# Reshaping a minibinder against the Rpn1302 Pru domain

The starting design was a 71-residue minibinder that laid its fourth strand alongside a strand of its target, the Pru domain of the proteasomal ubiquitin receptor Rpn1302, an ADRM1 homolog from Schizosaccharomyces pombe. Every structure and effect on binding described here came from computation, not experiment.

Target sequence: RGKYGLVSVKAGKLQRKPGTNILQADHRKGVIYMQMASDELLHFYWKERARVSREVEDDYIIFPEEAEFIKIDECTTGRVYALKFKSSSQIHFYWMQEYSDEKDKETASLINQLIADP

Starting binder: MKKRKKSIYSATIEIDGKKLSGTLYRIELDENEDSLYILKRKDGSPTLIYLSKSDDIKEPFKIISLKPLEE

The predicted pose of the binder on its target:
Amino acid sequence: RGKYGLVSVKAGKLQRKPGTNILQADHRKGVIYMQMASDELLHFYWKERARVSREVEDDYIIFPEEAEFIKIDECTTGRVYALKFKSSSQIHFYWMQEYSDEKDKETASLINQLIADP
Amino acid sequence: MKKRKKSIYSATIEIDGKKLSGTLYRIELDENEDSLYILKRKDGSPTLIYLSKSDDIKEPFKIISLKPLEE
């Protein structure tokens, strides 16, 4: 069944190490997914995959072309992407957790298409 | 936004009193001088990722040596 919306991908988060600006992996098993929610807005969600409830940890409303989902090619120890908002300093980092990287580019392209095409 | 400005260095930096060496990438994230620093270390240690926000008043890390590399 479609537990997740328009796109979904297994992914973890990177978070700031407390007291620094160094990013470190959050090792929880998570999922990114996007939906047009009941508020008629596009939402970018993250939640832990083991969590039974529908409650999400990250919930970002994205207006058309407000953000980009960008591969950080220079990081070779992980498959790191950034959700970067264009008109602010807001940026959030994720790392892909799918078994294979073969769909990573397709998934990122779809995420960016959803952001661009309302 | 496929072509972000990127600078590449051979570098030694200091964080928390420890010296780390490797290839340092500085990636400009936007016109507000936010930058992403990525240190790919030669010793096989995990890549270090450091986010420098334009409103931060602290230095991201101490530069010990820095030599530009050709792209």

Binder Ile49 and Leu51 made backbone hydrogen bonds to target Leu23 and Asn21, respectively. Binder Leu36 rested on target Ile72 and Phe93, several side chains surrounded target Glu74, and salt bridges reached target Glu68, Glu74 and Lys84. Below, residues are the binder's unless assigned to the target, and the baseline is the best design so far.

## Mutant 1

Histidine went in place of Asp34, a third-strand residue hydrogen-bonded to target Ser89. Predicted binding hardly moved. Histidine touched the same serine and bonded to its backbone, apparently an even trade.

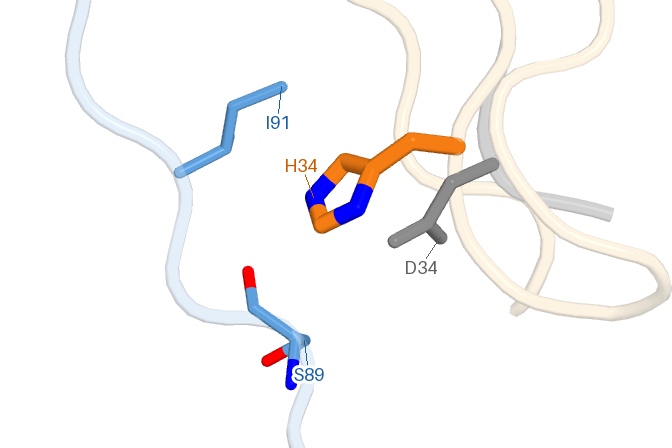
Histidine (orange) in place of Asp34 (gray), with target Ser89 and Ile91 in blue. In every panel, a dashed line is a polar contact in that particular model; a bond that most other predictions lack is treated as absent in the text.

## Mutant 2

This mutant had tryptophan in place of Arg4, the loop partner of target Glu68; tyrosine in place of Ile49, which touched target Leu23 and Cys75; and threonine in place of Ser54, off the interface. The set was computed to be neutral. In a shifted pose, Trp4 reached target Ile70 and Ile72 and Tyr49 bonded to target Thr77, but Leu36 lost its hydrophobic contacts, perhaps canceling those gains.

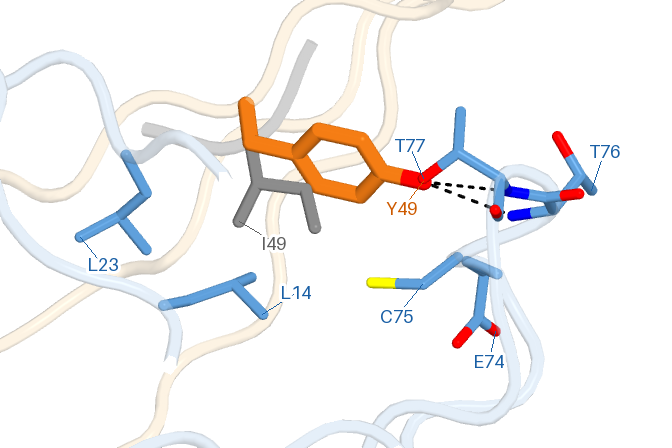
Tyrosine in place of Ile49, with target Leu23, Cys75 and Thr77.

## Mutant 3

Histidine was put in place of Ile27, which lay against target Glu74 from the second strand. The mutant was predicted to bind more weakly. It could not be placed reliably, so contacts offered no explanation.

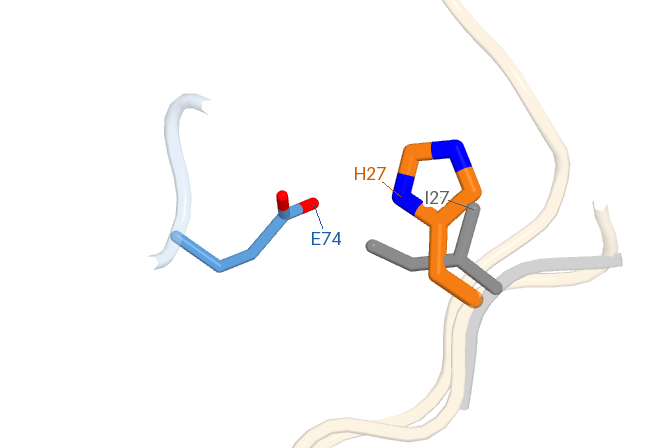
Histidine in place of Ile27, with target Glu74.

## Mutant 4

The changes were leucine in place of Arg4, paired with target Glu68; phenylalanine in place of noncontacting Leu39; and tyrosine in place of Ile49, beside target Leu23. Computed binding stayed level. The binder shifted, with Leu4 on target Ile70 and Tyr49 on target Ile22, possibly offsetting the lost salt bridge and backbone bond at those positions.

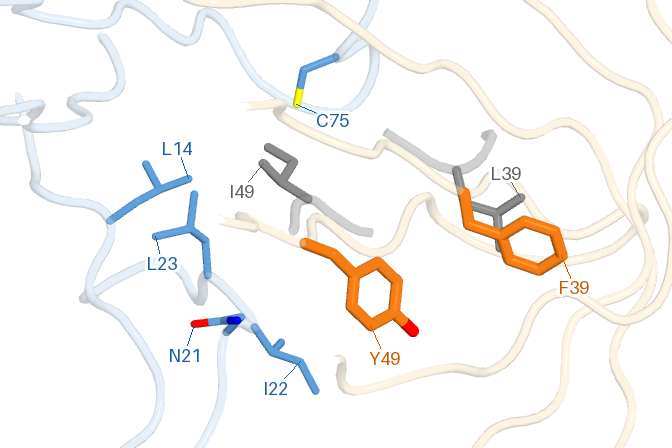
Tyrosine in place of Ile49 and phenylalanine in place of Leu39, with target Ile22 and Leu23.

## Mutant 5

Valine in place of Ile38, which touched target Glu74, accompanied tyrosine in place of Ile49, beside target Leu23. The pair made little predicted difference. Val38 kept its contact, while Tyr49 moved to target Asn21 and Ile22 as the binder resettled, seemingly exchanging comparable contacts.

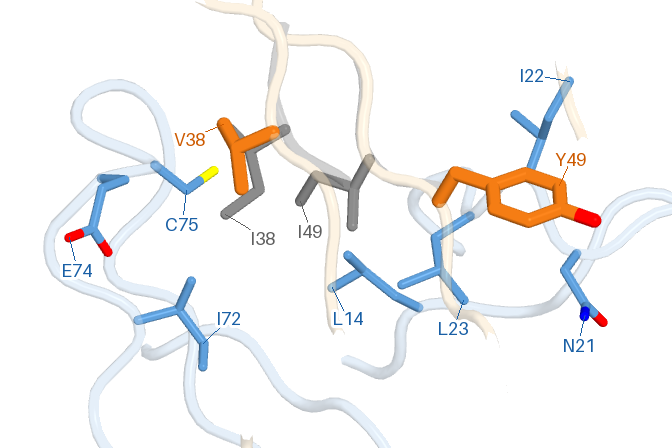
Tyrosine in place of Ile49 and valine in place of Ile38, with target Asn21, Ile22 and Glu74.

## Mutant 6

On the fourth strand, histidine stood in place of Thr47, which touched target Cys75. This was computed to be slightly favorable and became the baseline. Histidine spanned target Cys75, Thr76 and Thr77 and hydrogen-bonded to the last, suggesting that its longer polar side chain suited this loop.

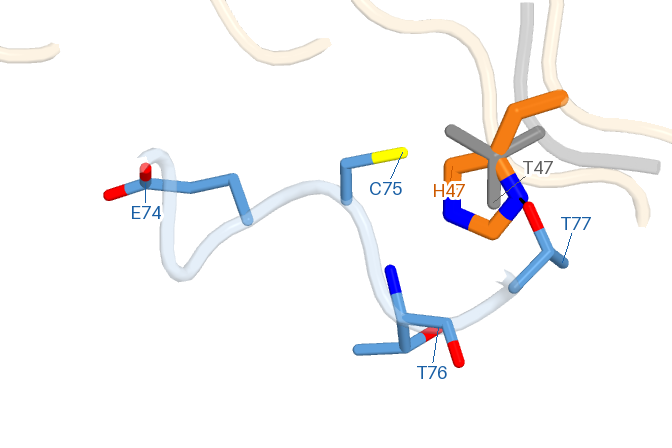
Histidine in place of Thr47, with target Cys75, Thr76 and Thr77.

## Mutant 7

Histidine went in place of Lys40, which grazed target Glu74 and Thr76, and threonine in place of His47, which covered target Cys75 through Thr77. Predicted binding was similar, so the baseline kept His47. Thr47 left that loop, but His40 bonded to the backbone of target Glu74 and touched target Cys75, perhaps compensating.

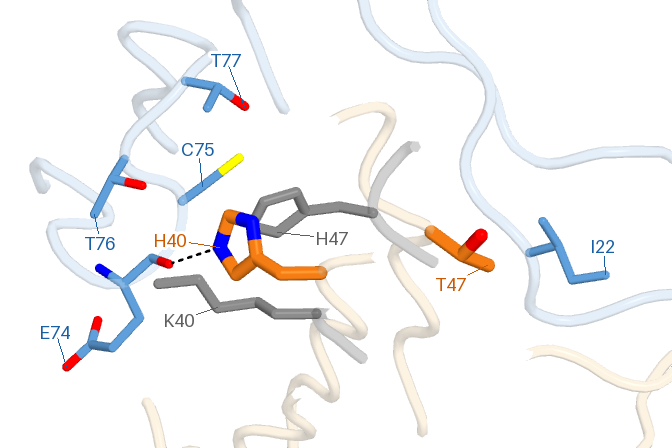
Histidine in place of Lys40 and threonine in place of His47, with target Glu74 through Thr77.

## Mutant 8

Glutamate was tried in place of Asp34, now only brushing target Lys84 and Ser89. It was computed to be probably unfavorable. The pose moved and Glu34 found no lasting partner, so the extra length may have fitted poorly in this setting.

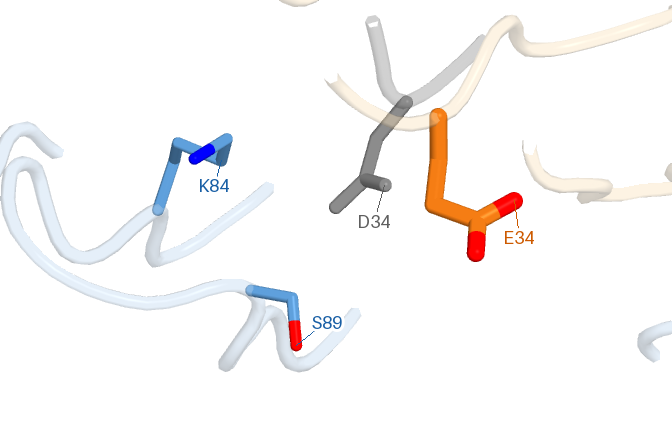
Glutamate in place of Asp34, with target Lys84 and Ser89.

## Mutant 9

Glutamate in place of Asp34, near target Lys84 and Ser89, came with aspartate in place of Lys42 and valine in place of Pro46, neither previously in steady contact. Weaker binding was predicted. No dependable pose emerged, leaving the cause unclear.

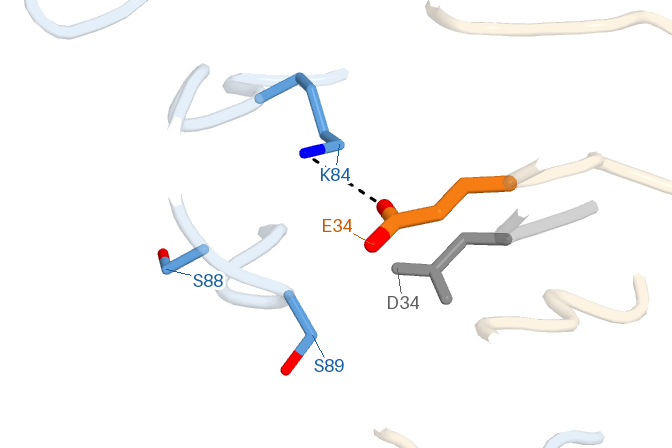
Glutamate in place of Asp34, with target Lys84, Ser88 and Ser89.

## Mutant 10

This mutant combined glutamate in place of Asp34, near target Ser89; valine in place of noncontacting Pro46; and tyrosine in place of Ile49, paired with target Leu23. It was predicted to bind more tightly, and all three changes entered the baseline.

Glu34 lay against target Ser89, Val46 against target Cys75 and Thr77, and Tyr49 against target Asn21 and Ile22. Tyr50 and Asp55 gained hydrogen bonds to target Asn21. Valine suits a strand better than proline and may have helped the fourth strand realign. Each change had appeared before without benefit, suggesting that the combination mattered.

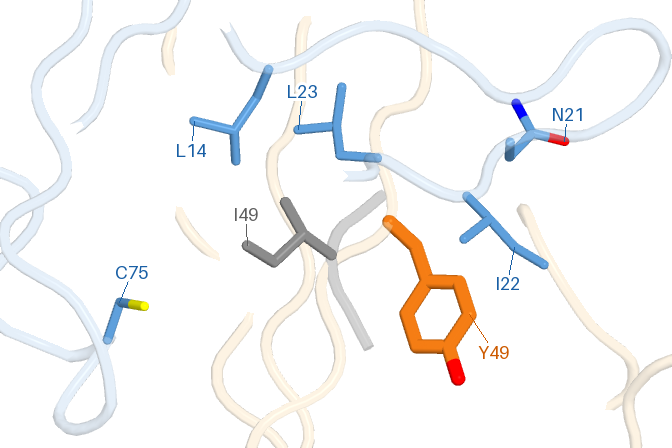
Tyrosine in place of Ile49, with target Asn21, Ile22 and Leu23.

## Mutant 11

Valine went in place of Ile38, beside target Glu74; isoleucine in place of Val46, on target Cys75 and Thr77; and lysine in place of Asp55, which engaged target Arg16 and Asn21. Together they were computed to be unfavorable. Val38 and Ile46 retained their partners, but Lys55 lost both, making the charge reversal near an arginine the likeliest cause.

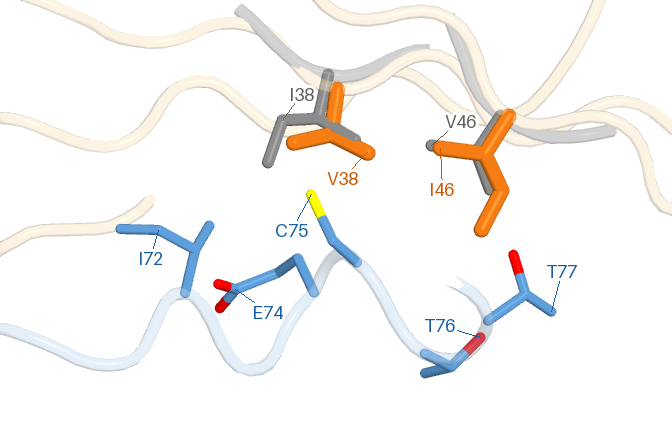
Isoleucine in place of Val46 and valine in place of Ile38, with target Glu74, Cys75 and Thr77.

## Mutant 12

Serines stood in place of Lys6 and Tyr25, both against target Glu74, and leucine in place of Tyr49, on target Asn21 and Ile22. The design was predicted to bind more weakly. Ser6 offered a hydrogen bond instead of a salt bridge, Leu49 paired with target Leu23, and Val46 lost its contacts. Either the lost charge or the strand's apparent slip back could have been responsible.

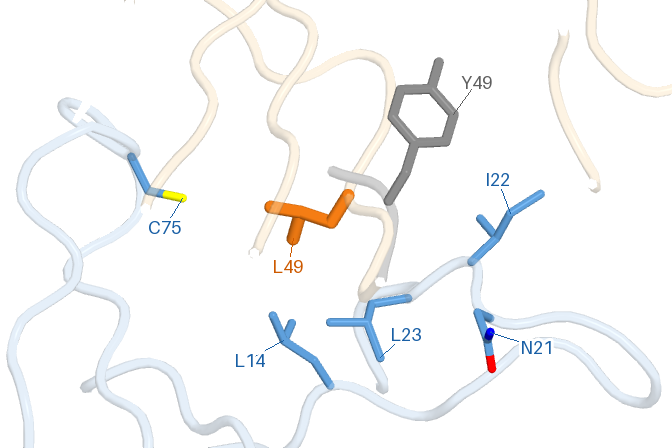
Leucine in place of Tyr49, with target Asn21, Ile22 and Leu23.

## Mutant 13

The sole change was valine in place of Ile38, on the third strand against target Glu74. Computed to be favorable, it joined the baseline. Valine touched the same residue, so the contacts did not explain the gain.

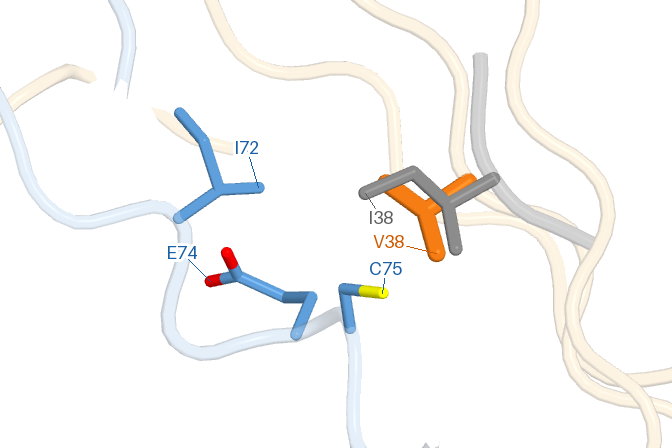
Valine in place of Ile38, with target Ile72, Glu74 and Cys75.

## Mutant 14

Valines went in place of Leu36, on target Ile72 and Phe93, and Pro60, a loop residue on target Asn21. Tighter binding was predicted, and both were carried forward. Their partners stayed the same, but Asp16 gained a salt bridge to target Lys17 and Leu29 met target Lys84, so the benefit may have been indirect.

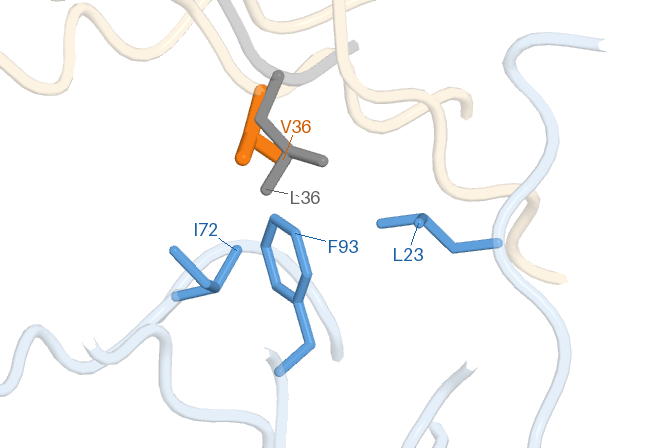
Valine in place of Leu36, with target Leu23, Ile72 and Phe93.

## Mutant 15

Phenylalanine went in place of Arg4, which contacted target Glu68 and Ile70, alongside alanine in place of Phe61 and valine in place of Ile63, both off the interface. The set was computed to be strongly unfavorable. Phe4 kept only target Ile70, and the salt bridges to target Glu68 and Lys84 disappeared. Those losses probably contributed, although the smaller side chains might also have loosened the binder's fold.

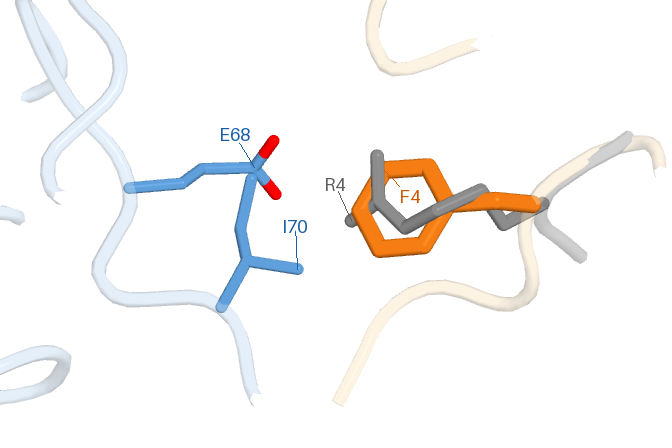
Phenylalanine in place of Arg4, with target Glu68 and Ile70.

## Mutant 16

This mutant carried phenylalanine in place of Arg4, paired with target Glu68; glutamate in place of Asp30, paired with target Lys84; and valine in place of Tyr49, on target Asn21 and Ile22. It was predicted to bind far more weakly. The pose shifted, and Glu30 kept its salt bridge, but Phe4 had none and Val49 paired with target Leu23. The last two echoed earlier setbacks and were plausible causes, though neither was isolated.

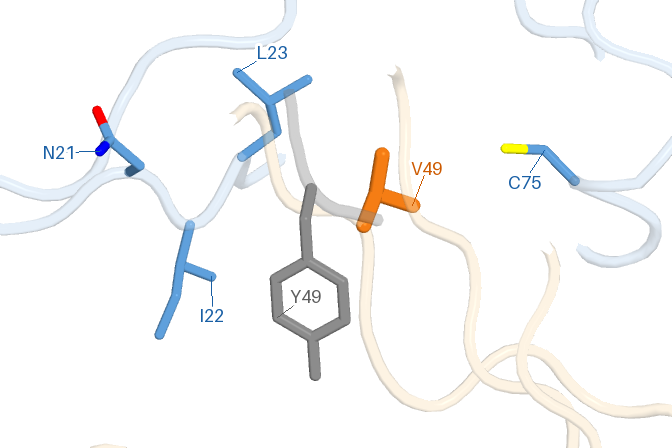
Valine in place of Tyr49, with target Asn21, Ile22 and Leu23.

## Mutant 17

Lysine in place of Asn32 and serine in place of Asp56 altered loop positions lacking steady contacts. The pair was computed to be unfavorable. Lys32 bonded to the backbone of target Lys86, but Glu34 let go of target Ser89, possibly the costlier event.

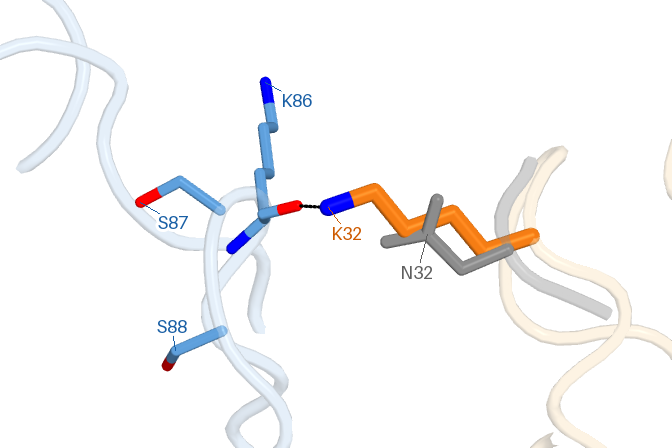
Lysine in place of Asn32, with target Lys86, Ser87 and Ser88.

## Mutant 18

Isoleucine was put in place of Tyr25, on the second strand against target Glu74. Predicted binding was essentially unchanged, and the baseline stood. Isoleucine preserved that contact, suggesting that the ring was dispensable.

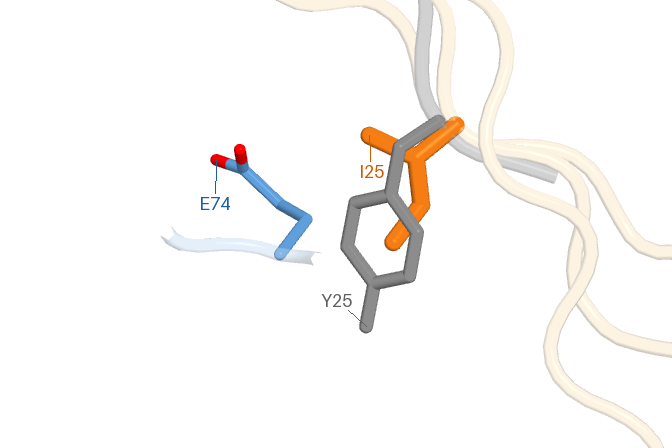
Isoleucine in place of Tyr25, with target Glu74.

## Mutant 19

Histidine went in place of Lys40, which skimmed target Glu74 and Thr76. The change was computed to be neutral and was not kept. Histidine bonded to the backbone of target Glu74 and touched target Thr76, perhaps balanced by Leu29 leaving target Lys84.

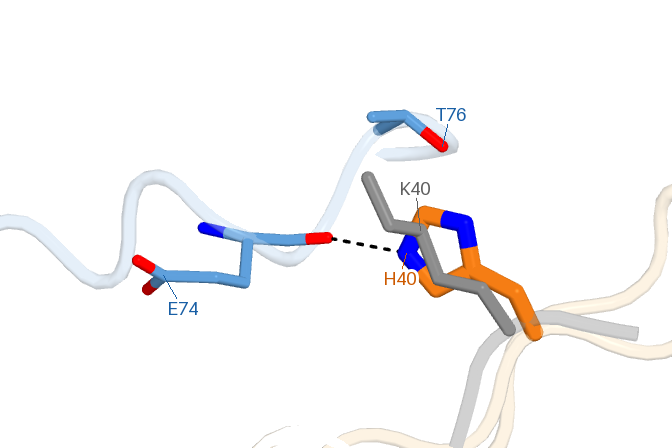
Histidine in place of Lys40, with target Glu74 and Thr76.

## What the predictions favored

The best design was mutant 14, carrying Glu34, Val36, Val38, Val46, His47, Tyr49 and Val60. It was predicted to bind far more tightly than the start, with moderate confidence in its modelled interface.

Final binder: MKKRKKSIYSATIEIDGKKLSGTLYRIELDENEESVYVLKRKDGSVHLYYLSKSDDIKEVFKIISLKPLEE

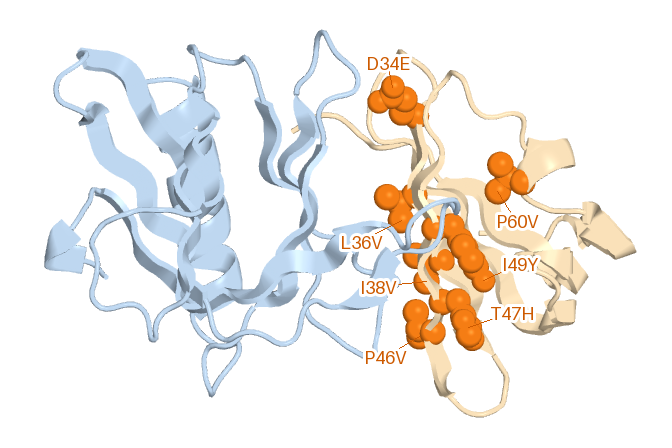
The final complex, with the target pale blue, the binder pale orange and changed side chains as orange spheres.

The predictions favored a binder strand paired with target Asn21 and Leu23. Leu48 and Tyr50 ultimately supplied the backbone bonds, one position earlier than at the start, and between them covered target Leu23, Val80, Ile91 and Phe93. Tyrosine at 49 and valine at 46 suited this arrangement when combined with glutamate at 34. Compact valines were favored at 38, against target Glu74, and jointly at 36 and 60. Histidine at 47 helped slightly when introduced but ended without a steady contact.

Around this center, the predictions favored complementary charges: Arg4 and Lys6 facing target Glu68 and Glu74, Asp16 facing target Lys17, and Asp30 and Glu34 facing target Lys84. They argued against histidine at 27 and, on the evidence of combined changes only, against phenylalanine at 4, lysine at 55, and leucine or valine at 49 once the strand had realigned.